The binder covers a mostly helical surface of the host cell attachment protein from Sphingopyxis sp. Root1497, along with the loops at its edges. It is a 93-residue minibinder that presents two helices to this surface. Every structure here is computed, and every change in binding is a model's judgment of the interface, not a measurement.

Target sequence: MQLPHGAHVAVADGERFVLFRNDGDAAIINLVDAVSPEVETSNRSGASPEVRDLDERGHAAGVAALLNKRVLDNDIEKLLIVADPHTLGVMRGHYHGELEKRLIGEIAKTLTNADTAQIEQAISAA

Starting binder: SEEAEREYEEERRFTMRVLQRYMVALQINAEIFQEVLRRKEERRRRGESDEEEDEEDDRRLESLREHMAEYLEDMERVREILRRLDRRYEEAQ

Predicted starting complex, target first:
Amino acid sequence: MQLPHGAHVAVADGERFVLFRNDGDAAIINLVDAVSPEVETSNRSGASPEVRDLDERGHAAGVAALLNKRVLDNDIEKLLIVADPHTLGVMRGHYHGELEKRLIGEIAKTLTNADTAQIEQAISAA
Amino acid sequence: SEEAEREYEEERRFTMRVLQRYMVALQINAEIFQEVLRRKEERRRRGESDEEEDEEDDRRLESLREHMAEYLEDMERVREILRRLDRRYEEAQ
């Protein structure tokens, strides 16, 4: 897909979140760090499946809430979301209507451990 | 045993952190809710309100309320898990 200049890209999974902005143009994507809020990672050793599921759901809900706020503050005008299918499914349940208006796409892939070039490639190929 | 106590403490700490995640999400939504209300009231006070803006703000407020209700439901599930965890540990003592 083509990503407009200045568009934001949110990359998340069940534990992590990173926010980028495209400093490139629609044909040549150049993602730069867009001041990602720190999200605490945790040791999930010993946690039951029910607790782990609620943790991942709570994380996804928190990411969606944060993106909603950035959109409503007019800090984000165009948004692409990249997340694994489970995280994306939870986030969709929490999108504010204004975020939905500004959402240019979703990519159902886990890319939180990918480097910037790999993320740019995944977006270009979408 | 010492190992059982360590496992309980770790599981409880993790579960409390899950509750905290929902509390943060809830706080963010409450802040947005308050800001929408503030802007709506300010427009009304200035005599600048109109029907379209009021309806849009009302939809935003309703959506935020629905999301917060969902967080509260999940938080109650987390609290129940904590109660079950504590009960199991106390019964094993």

All mutations are in the binder. Each variant is built on, and compared with, the incumbent, meaning the best design so far.

Problem: What happens with glutamine in place of Arg21 and tryptophan in place of Ile28, both on the first helix?

Solution: Predicted affinity decreases sharply, and the model finds no reliable binding mode. Arg21 forms a salt bridge with target Asp55, while Ile28 rests against target Ala65 and Lys69. Lost charge or added bulk could be responsible. The starting design stays.

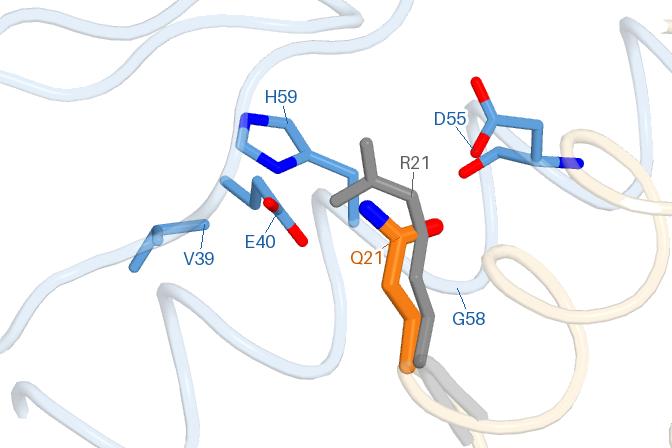
Glutamine in place of Arg21 near target Glu40, Asp55 and His59, with the old side chain gray, the new one orange and target residues blue. Here and below, any dashes link polar atoms that lie close in one sampled model; a bond that most other predictions lack is treated as absent in the text.

Problem: What about phenylalanine in place of Tyr22, on the same helix?

Solution: The ranking hardly moves, so tyrosine stays. Its hydroxyl hydrogen-bonds to the target backbone at Leu54 and Gly58. Phenylalanine cannot, but still lies against both residues and also meets target Arg57. The ring appears to matter more than the hydroxyl.

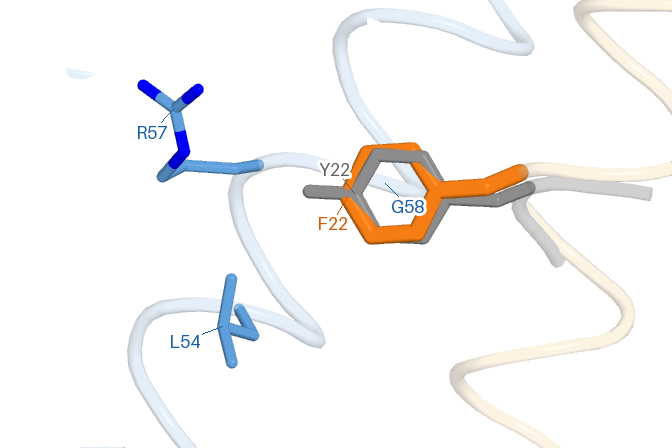
Phenylalanine in place of Tyr22, beside target Leu54, Arg57 and Gly58.

Problem: How does lysine in place of Arg21 fare, with leucine in place of Ile81 on the second helix?

Solution: Predicted affinity holds steady, and neither is adopted. Lysine keeps the salt bridge to target Asp55 but gives up arginine's contacts with target Glu40 and His59. Leucine retains target Glu50 and loses Val51. Preserving the positive charge may be enough at position 21.

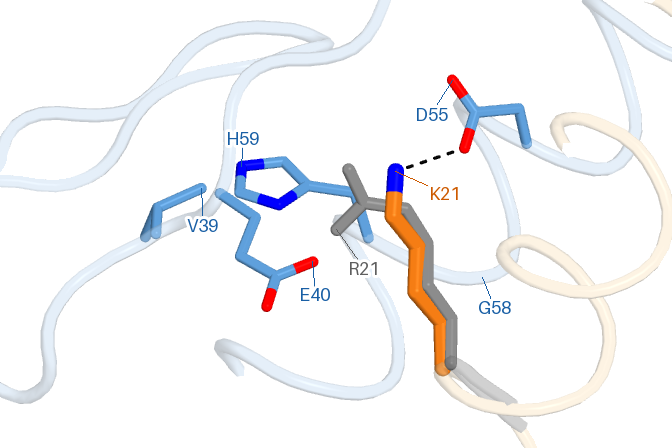
Lysine in place of Arg21, near target Glu40, Asp55 and His59.

Problem: What follows from methionine in place of Ile32 and alanine in place of Glu56?

Solution: The variant ranks worse and is dropped. Methionine, on the first helix, adds target Asn68 to isoleucine's contacts with Lys69 and Leu72. Position 56, on the second helix, has no lasting target contact either way. The contacts leave the decline unexplained.

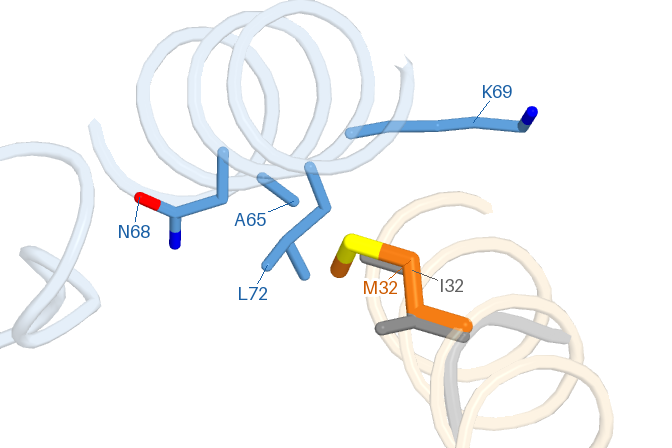
Methionine in place of Ile32, beside target Asn68, Lys69 and Leu72.

Problem: Suppose we put asparagine in place of Tyr22 and leucine in place of Ile28?

Solution: This is expected to reduce affinity greatly, so the incumbent stands. Short, polar asparagine only grazes target Leu54 and Gly58, which the ring covered. Leucine keeps target Ala65 but loses Lys69, and binder Ile32 leaves target Leu72. New contacts elsewhere apparently cannot make up for this looser packing.

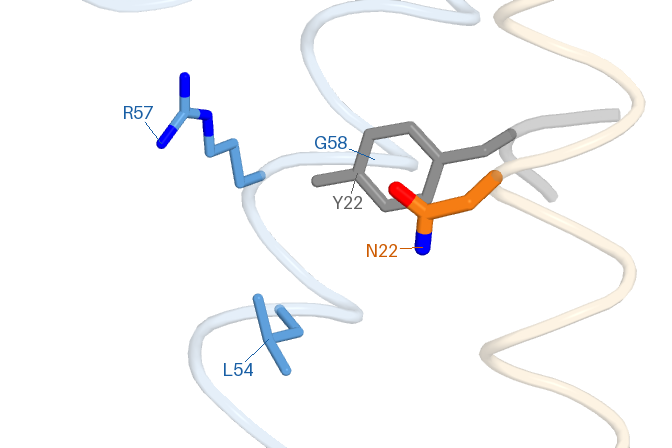
Asparagine in place of Tyr22, near target Leu54 and Gly58.

Problem: What if phenylalanine in place of Tyr22 comes with arginine in place of Glu70, on the second helix?

Solution: It ranks level with the incumbent, which remains. The ring again covers target Leu54, Arg57 and Gly58. Glu70 only brushes target His94, whereas arginine hydrogen-bonds to the backbone of target Gly93, with no evident benefit.

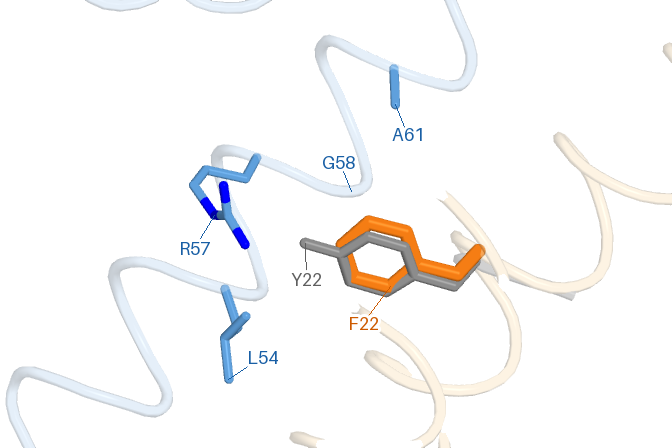
Phenylalanine in place of Tyr22, with target Leu54, Arg57, Gly58 and Ala61.

Problem: And arginine in place of Tyr22, with leucine in place of Ile81?

Solution: The variant ranks far worse and is discarded, with no dependable placement on the target. Since the same leucine was tolerated in an earlier pair, suspicion falls on arginine. A flexible, charged chain is probably a poor substitute for a flat ring over target Leu54 and Gly58.

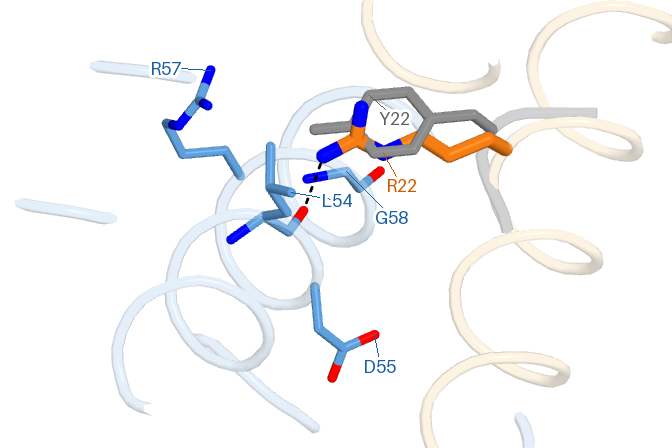
Arginine in place of Tyr22, near target Leu54, Arg57 and Gly58.

Problem: What comes of isoleucine in place of Thr15 on the first helix and arginine in place of Asp74 on the second?

Solution: Predicted affinity increases, and both mutations enter the incumbent. Position 15 only skims target Val51, before and after. Position 74 stays against target Leu54 but trades a salt bridge with target Arg57 for a nearby like charge. Binder Arg77 moves away from both residues, perhaps easing repulsion, and binder Val78 leaves Leu54. These contacts do not readily explain the gain, and neither mutation can take sole credit.

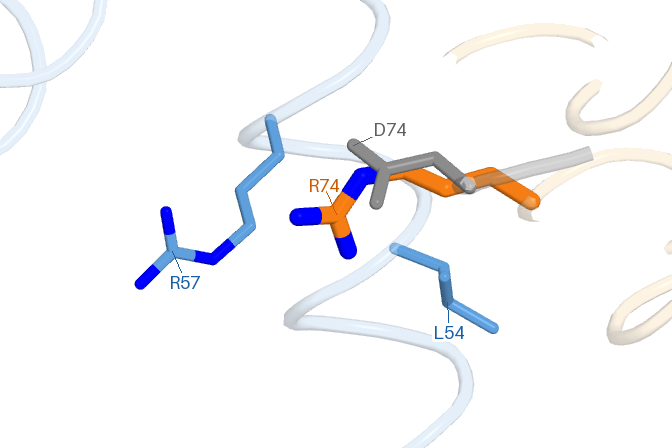
Arginine in place of Asp74, beside target Leu54 and Arg57.

Problem: How does this incumbent respond to asparagine in place of Tyr22 and valine in place of Ile32?

Solution: Predicted affinity decreases steeply, and the pair is rejected. Asparagine loses tyrosine's hold on target Leu54 and scarcely reaches Gly58. Valine keeps target Lys69 and Leu72 but loses Asn68. Both variants carrying this asparagine fare badly, which points to the missing ring.

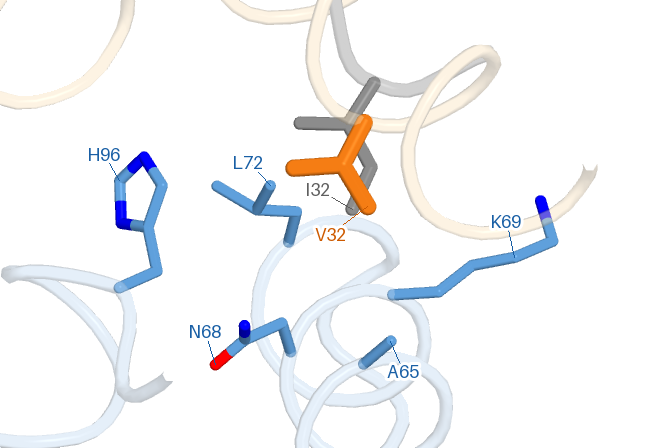
Valine in place of Ile32, near target Asn68, Lys69 and Leu72.

Problem: What about glycine in place of Val18 and tyrosine in place of Glu31, both on the first helix?

Solution: The design ranks much worse and is set aside, as the model cannot settle on a complex. Val18 sits against target Leu54 and Asp55, while Glu31 hardly meets target Lys69. Glycine removes a side chain and tends to destabilize helices, though the tyrosine may also contribute.

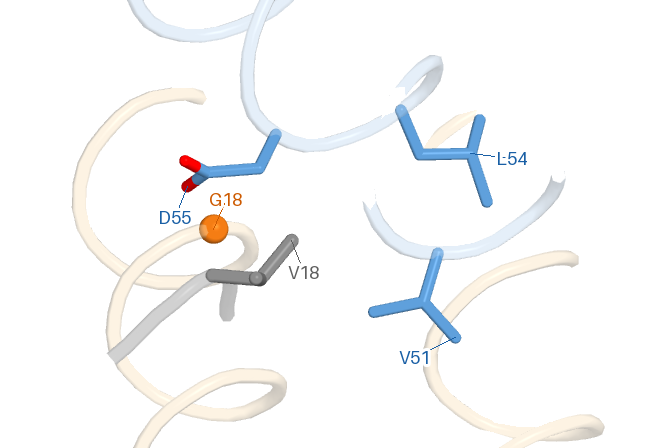
Glycine in place of Val18, near target Val51, Leu54 and Asp55.

Problem: What is the effect of glutamate in place of Arg21 and aspartate in place of Glu56?

Solution: The pair is expected to reduce affinity and is not kept. Glutamate still touches target His59, but puts a negative charge beside target Asp55, where arginine made a salt bridge. Position 56 loses only a faint touch on target Lys101, making the charge reversal the likelier cause.

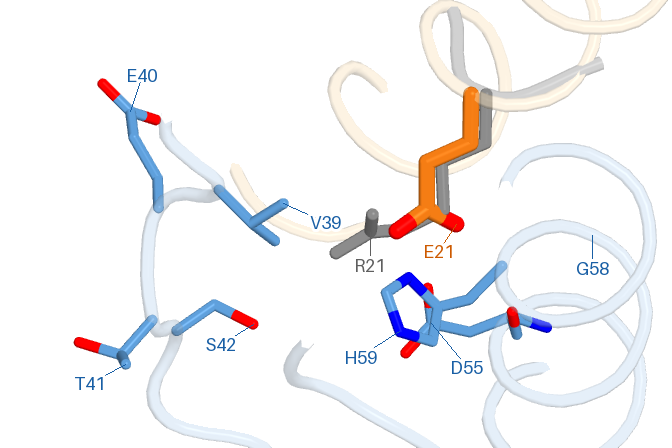
Glutamate in place of Arg21, near target Asp55 and His59.

Problem: Where do lysine in place of Gln20, on the first helix, and tyrosine in place of His67, on the second, leave us?

Solution: Predicted affinity is essentially unchanged, and so is the incumbent. Lysine forms a salt bridge with target Glu40, where glutamine had no steady partner. Tyrosine extends histidine's contact with target Gly93 and His94 to Tyr95, but binder Tyr71 loses its hydrogen bond to His94. New contacts need not improve a ranking.

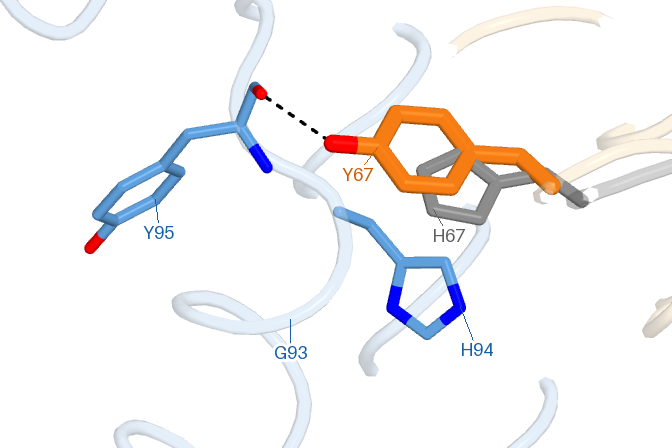
Tyrosine in place of His67, beside target Gly93, His94 and Tyr95.

Problem: What happens with isoleucine in place of Val18 and tryptophan in place of Ile32?

Solution: A large decrease in predicted affinity rules the variant out, and no convincing complex emerges. Both mutations enlarge side chains already touching the target, Val18 at Leu54 and Asp55, and Ile32 at Asn68, Lys69 and Leu72. Crowding at either site is plausible.

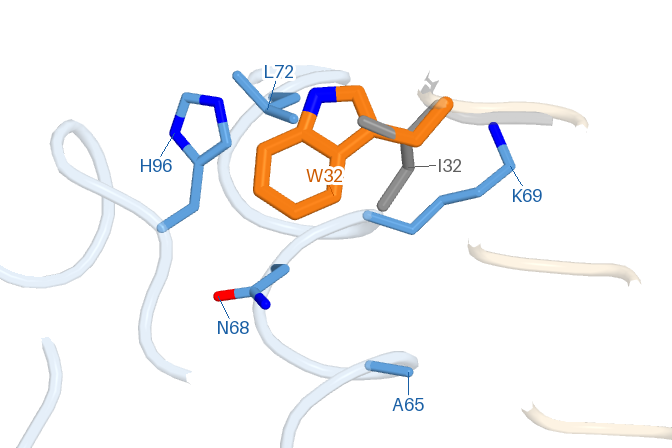
Tryptophan in place of Ile32, laid onto the earlier design's pose near target Asn68, Lys69 and Leu72.

Problem: What about alanine in place of Val18?

Solution: It ranks better and becomes the incumbent. Alanine gives up target Leu54 but keeps Asp55. Nearby, binder Phe14 trades target Ser42 for Arg52, binder Arg17 gains a salt bridge to target Glu15, and binder Arg21 hydrogen-bonds to target His59. A small side chain may let these neighbors settle in, while alanine, unlike glycine, supports the helix.

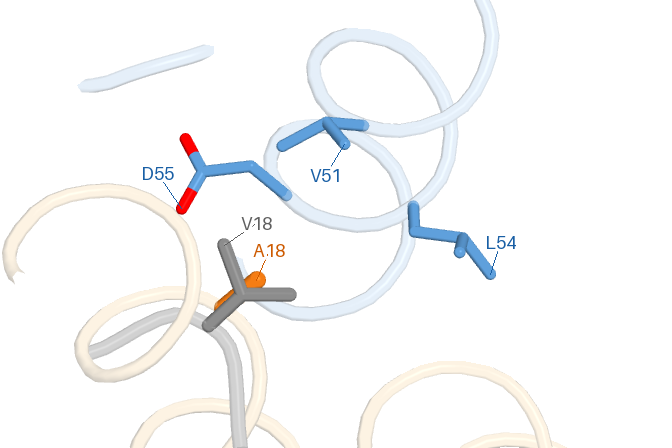
Alanine in place of Val18, near target Val51, Leu54 and Asp55.

Problem: What if we put asparagine in place of Arg21 and aspartate in place of Arg74?

Solution: Predicted affinity decreases greatly, so both arginines stay. Asparagine touches target Gly58 and His59 but loses the salt bridge to Asp55, and binder Arg17 parts from target Glu15. Aspartate restores the bridge to target Arg57, yet also undoes part of an earlier gain's pair of mutations. Either change could contribute.

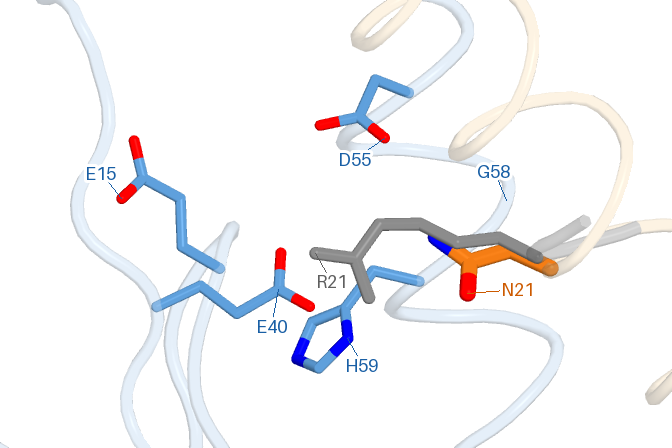
Asparagine in place of Arg21, near target Glu15, Asp55, Gly58 and His59.

Problem: How does glutamate in place of Ile28 fare?

Solution: It ranks far worse, with no trustworthy binding mode, and isoleucine stays. Ile28 nestles against target Ala65, Leu66 and Lys69. Although glutamate might pair with that lysine, the site seems to need a nonpolar side chain. The earlier leucine and tryptophan variants hint that shape matters too.

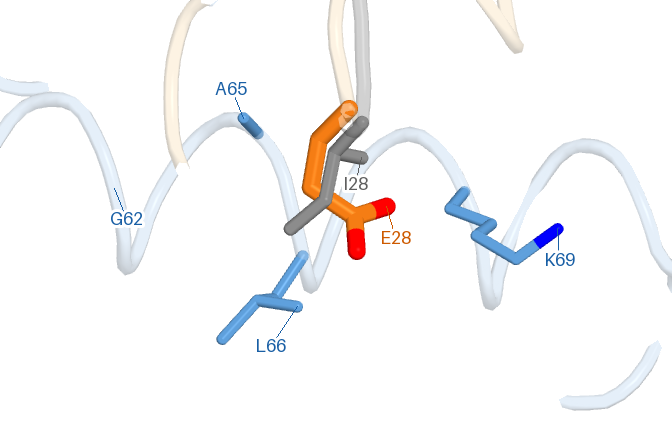
Glutamate in place of Ile28, near target Ala65, Leu66 and Lys69.

Problem: What follows from isoleucine in place of Val36 on the first helix and glutamate in place of Arg60 on the second?

Solution: Together they are expected to enhance affinity, and both are carried forward. Position 36 makes no lasting target contact in either form. Glutamate gives up arginine's salt bridge to target Glu98 but adds a hydrogen bond to the existing contact with target His96. Binder Arg21 also reaches the backbone of target Glu15. These bonds may help, though neither mutation is tested alone.

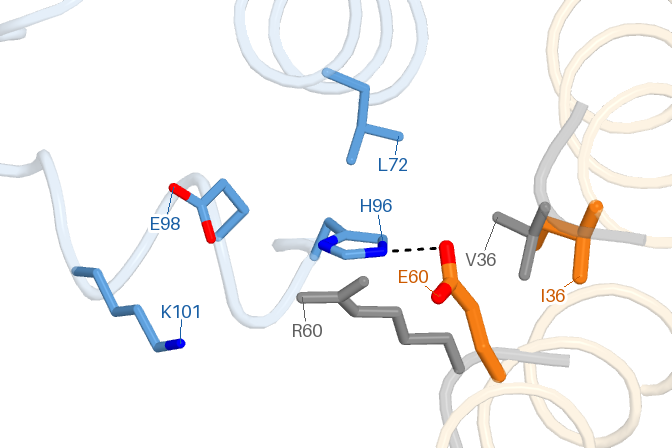
Glutamate in place of Arg60 and isoleucine in place of Val36, with target Leu72, His96, Glu98 and Lys101.

Problem: What does valine in place of Ile32 do on its own?

Solution: The ranking is about the same, and the incumbent holds. Valine keeps target Lys69 and loses Leu72, so that contact looks dispensable. This also supports blaming asparagine at position 22 in the earlier pairing with this valine.

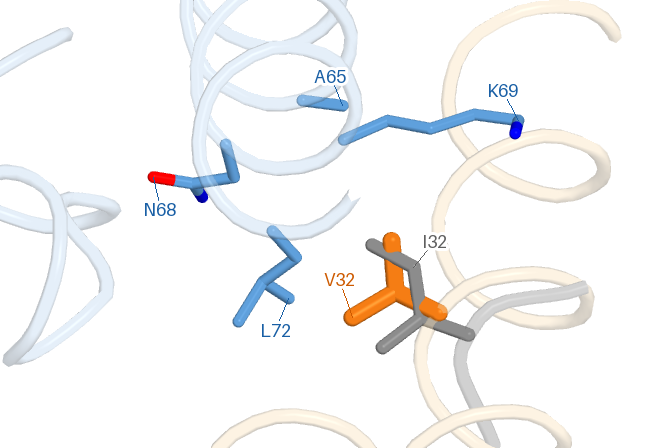
Valine in place of Ile32, beside target Lys69 and Leu72.

Problem: What about lysine in place of Arg17, on the first helix, together with valine in place of Ile32?

Solution: Predicted affinity shows no real change, and neither is kept. Lysine preserves the salt bridge to target Asp55 while losing arginine's links to target Glu15 and Glu40. Valine again keeps only target Lys69. As at position 21, a positive charge near Asp55 may suffice.

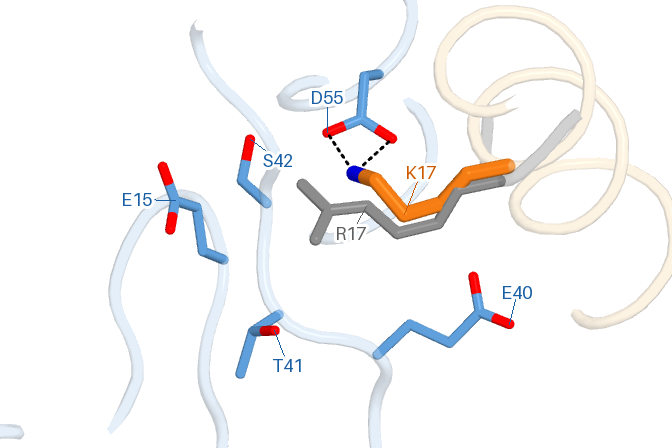
Lysine in place of Arg17, near target Glu15, Glu40 and Asp55.

The best design overall carries isoleucine in place of Thr15, alanine in place of Val18, isoleucine in place of Val36, glutamate in place of Arg60 and arginine in place of Asp74. It ranks far better than the start, and its interface is predicted with confidence.

Final binder: SEEAEREYEEERRFIMRALQRYMVALQINAEIFQEILRRKEERRRRGESDEEEDEEDDRELESLREHMAEYLERMERVREILRRLDRRYEEAQ

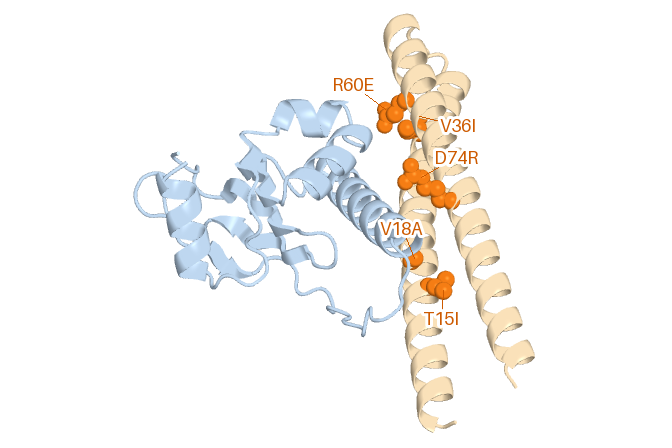
The final complex, with the target pale blue, the binder pale orange and side chains that differ from the start as orange spheres.

What, then, does this target want? Along the binder's first helix, the predictions favor arginine or lysine at positions 17 and 21, facing target Asp55, and small alanine at 18. They favor an aromatic ring at 22 over target Leu54 and Gly58, isoleucine at 28 against target Ala65, Leu66 and Lys69, and isoleucine or valine at 32. Binder Phe14, never varied, covers the target around Val51.

On the second helix, binder His67 and Tyr71 meet target His94, and binder Ile81 meets target Glu50 and Val51. Glutamate at 60 and arginine at 74 are favored only as members of pairs, with isoleucine at 36 and 15 respectively.

The predictions argue most directly against a negative charge at 28. Paired mutations also warn against losing the positive charge at 21 or the ring at 22, against glycine at 18, and against extra bulk at 18, 28 or 32.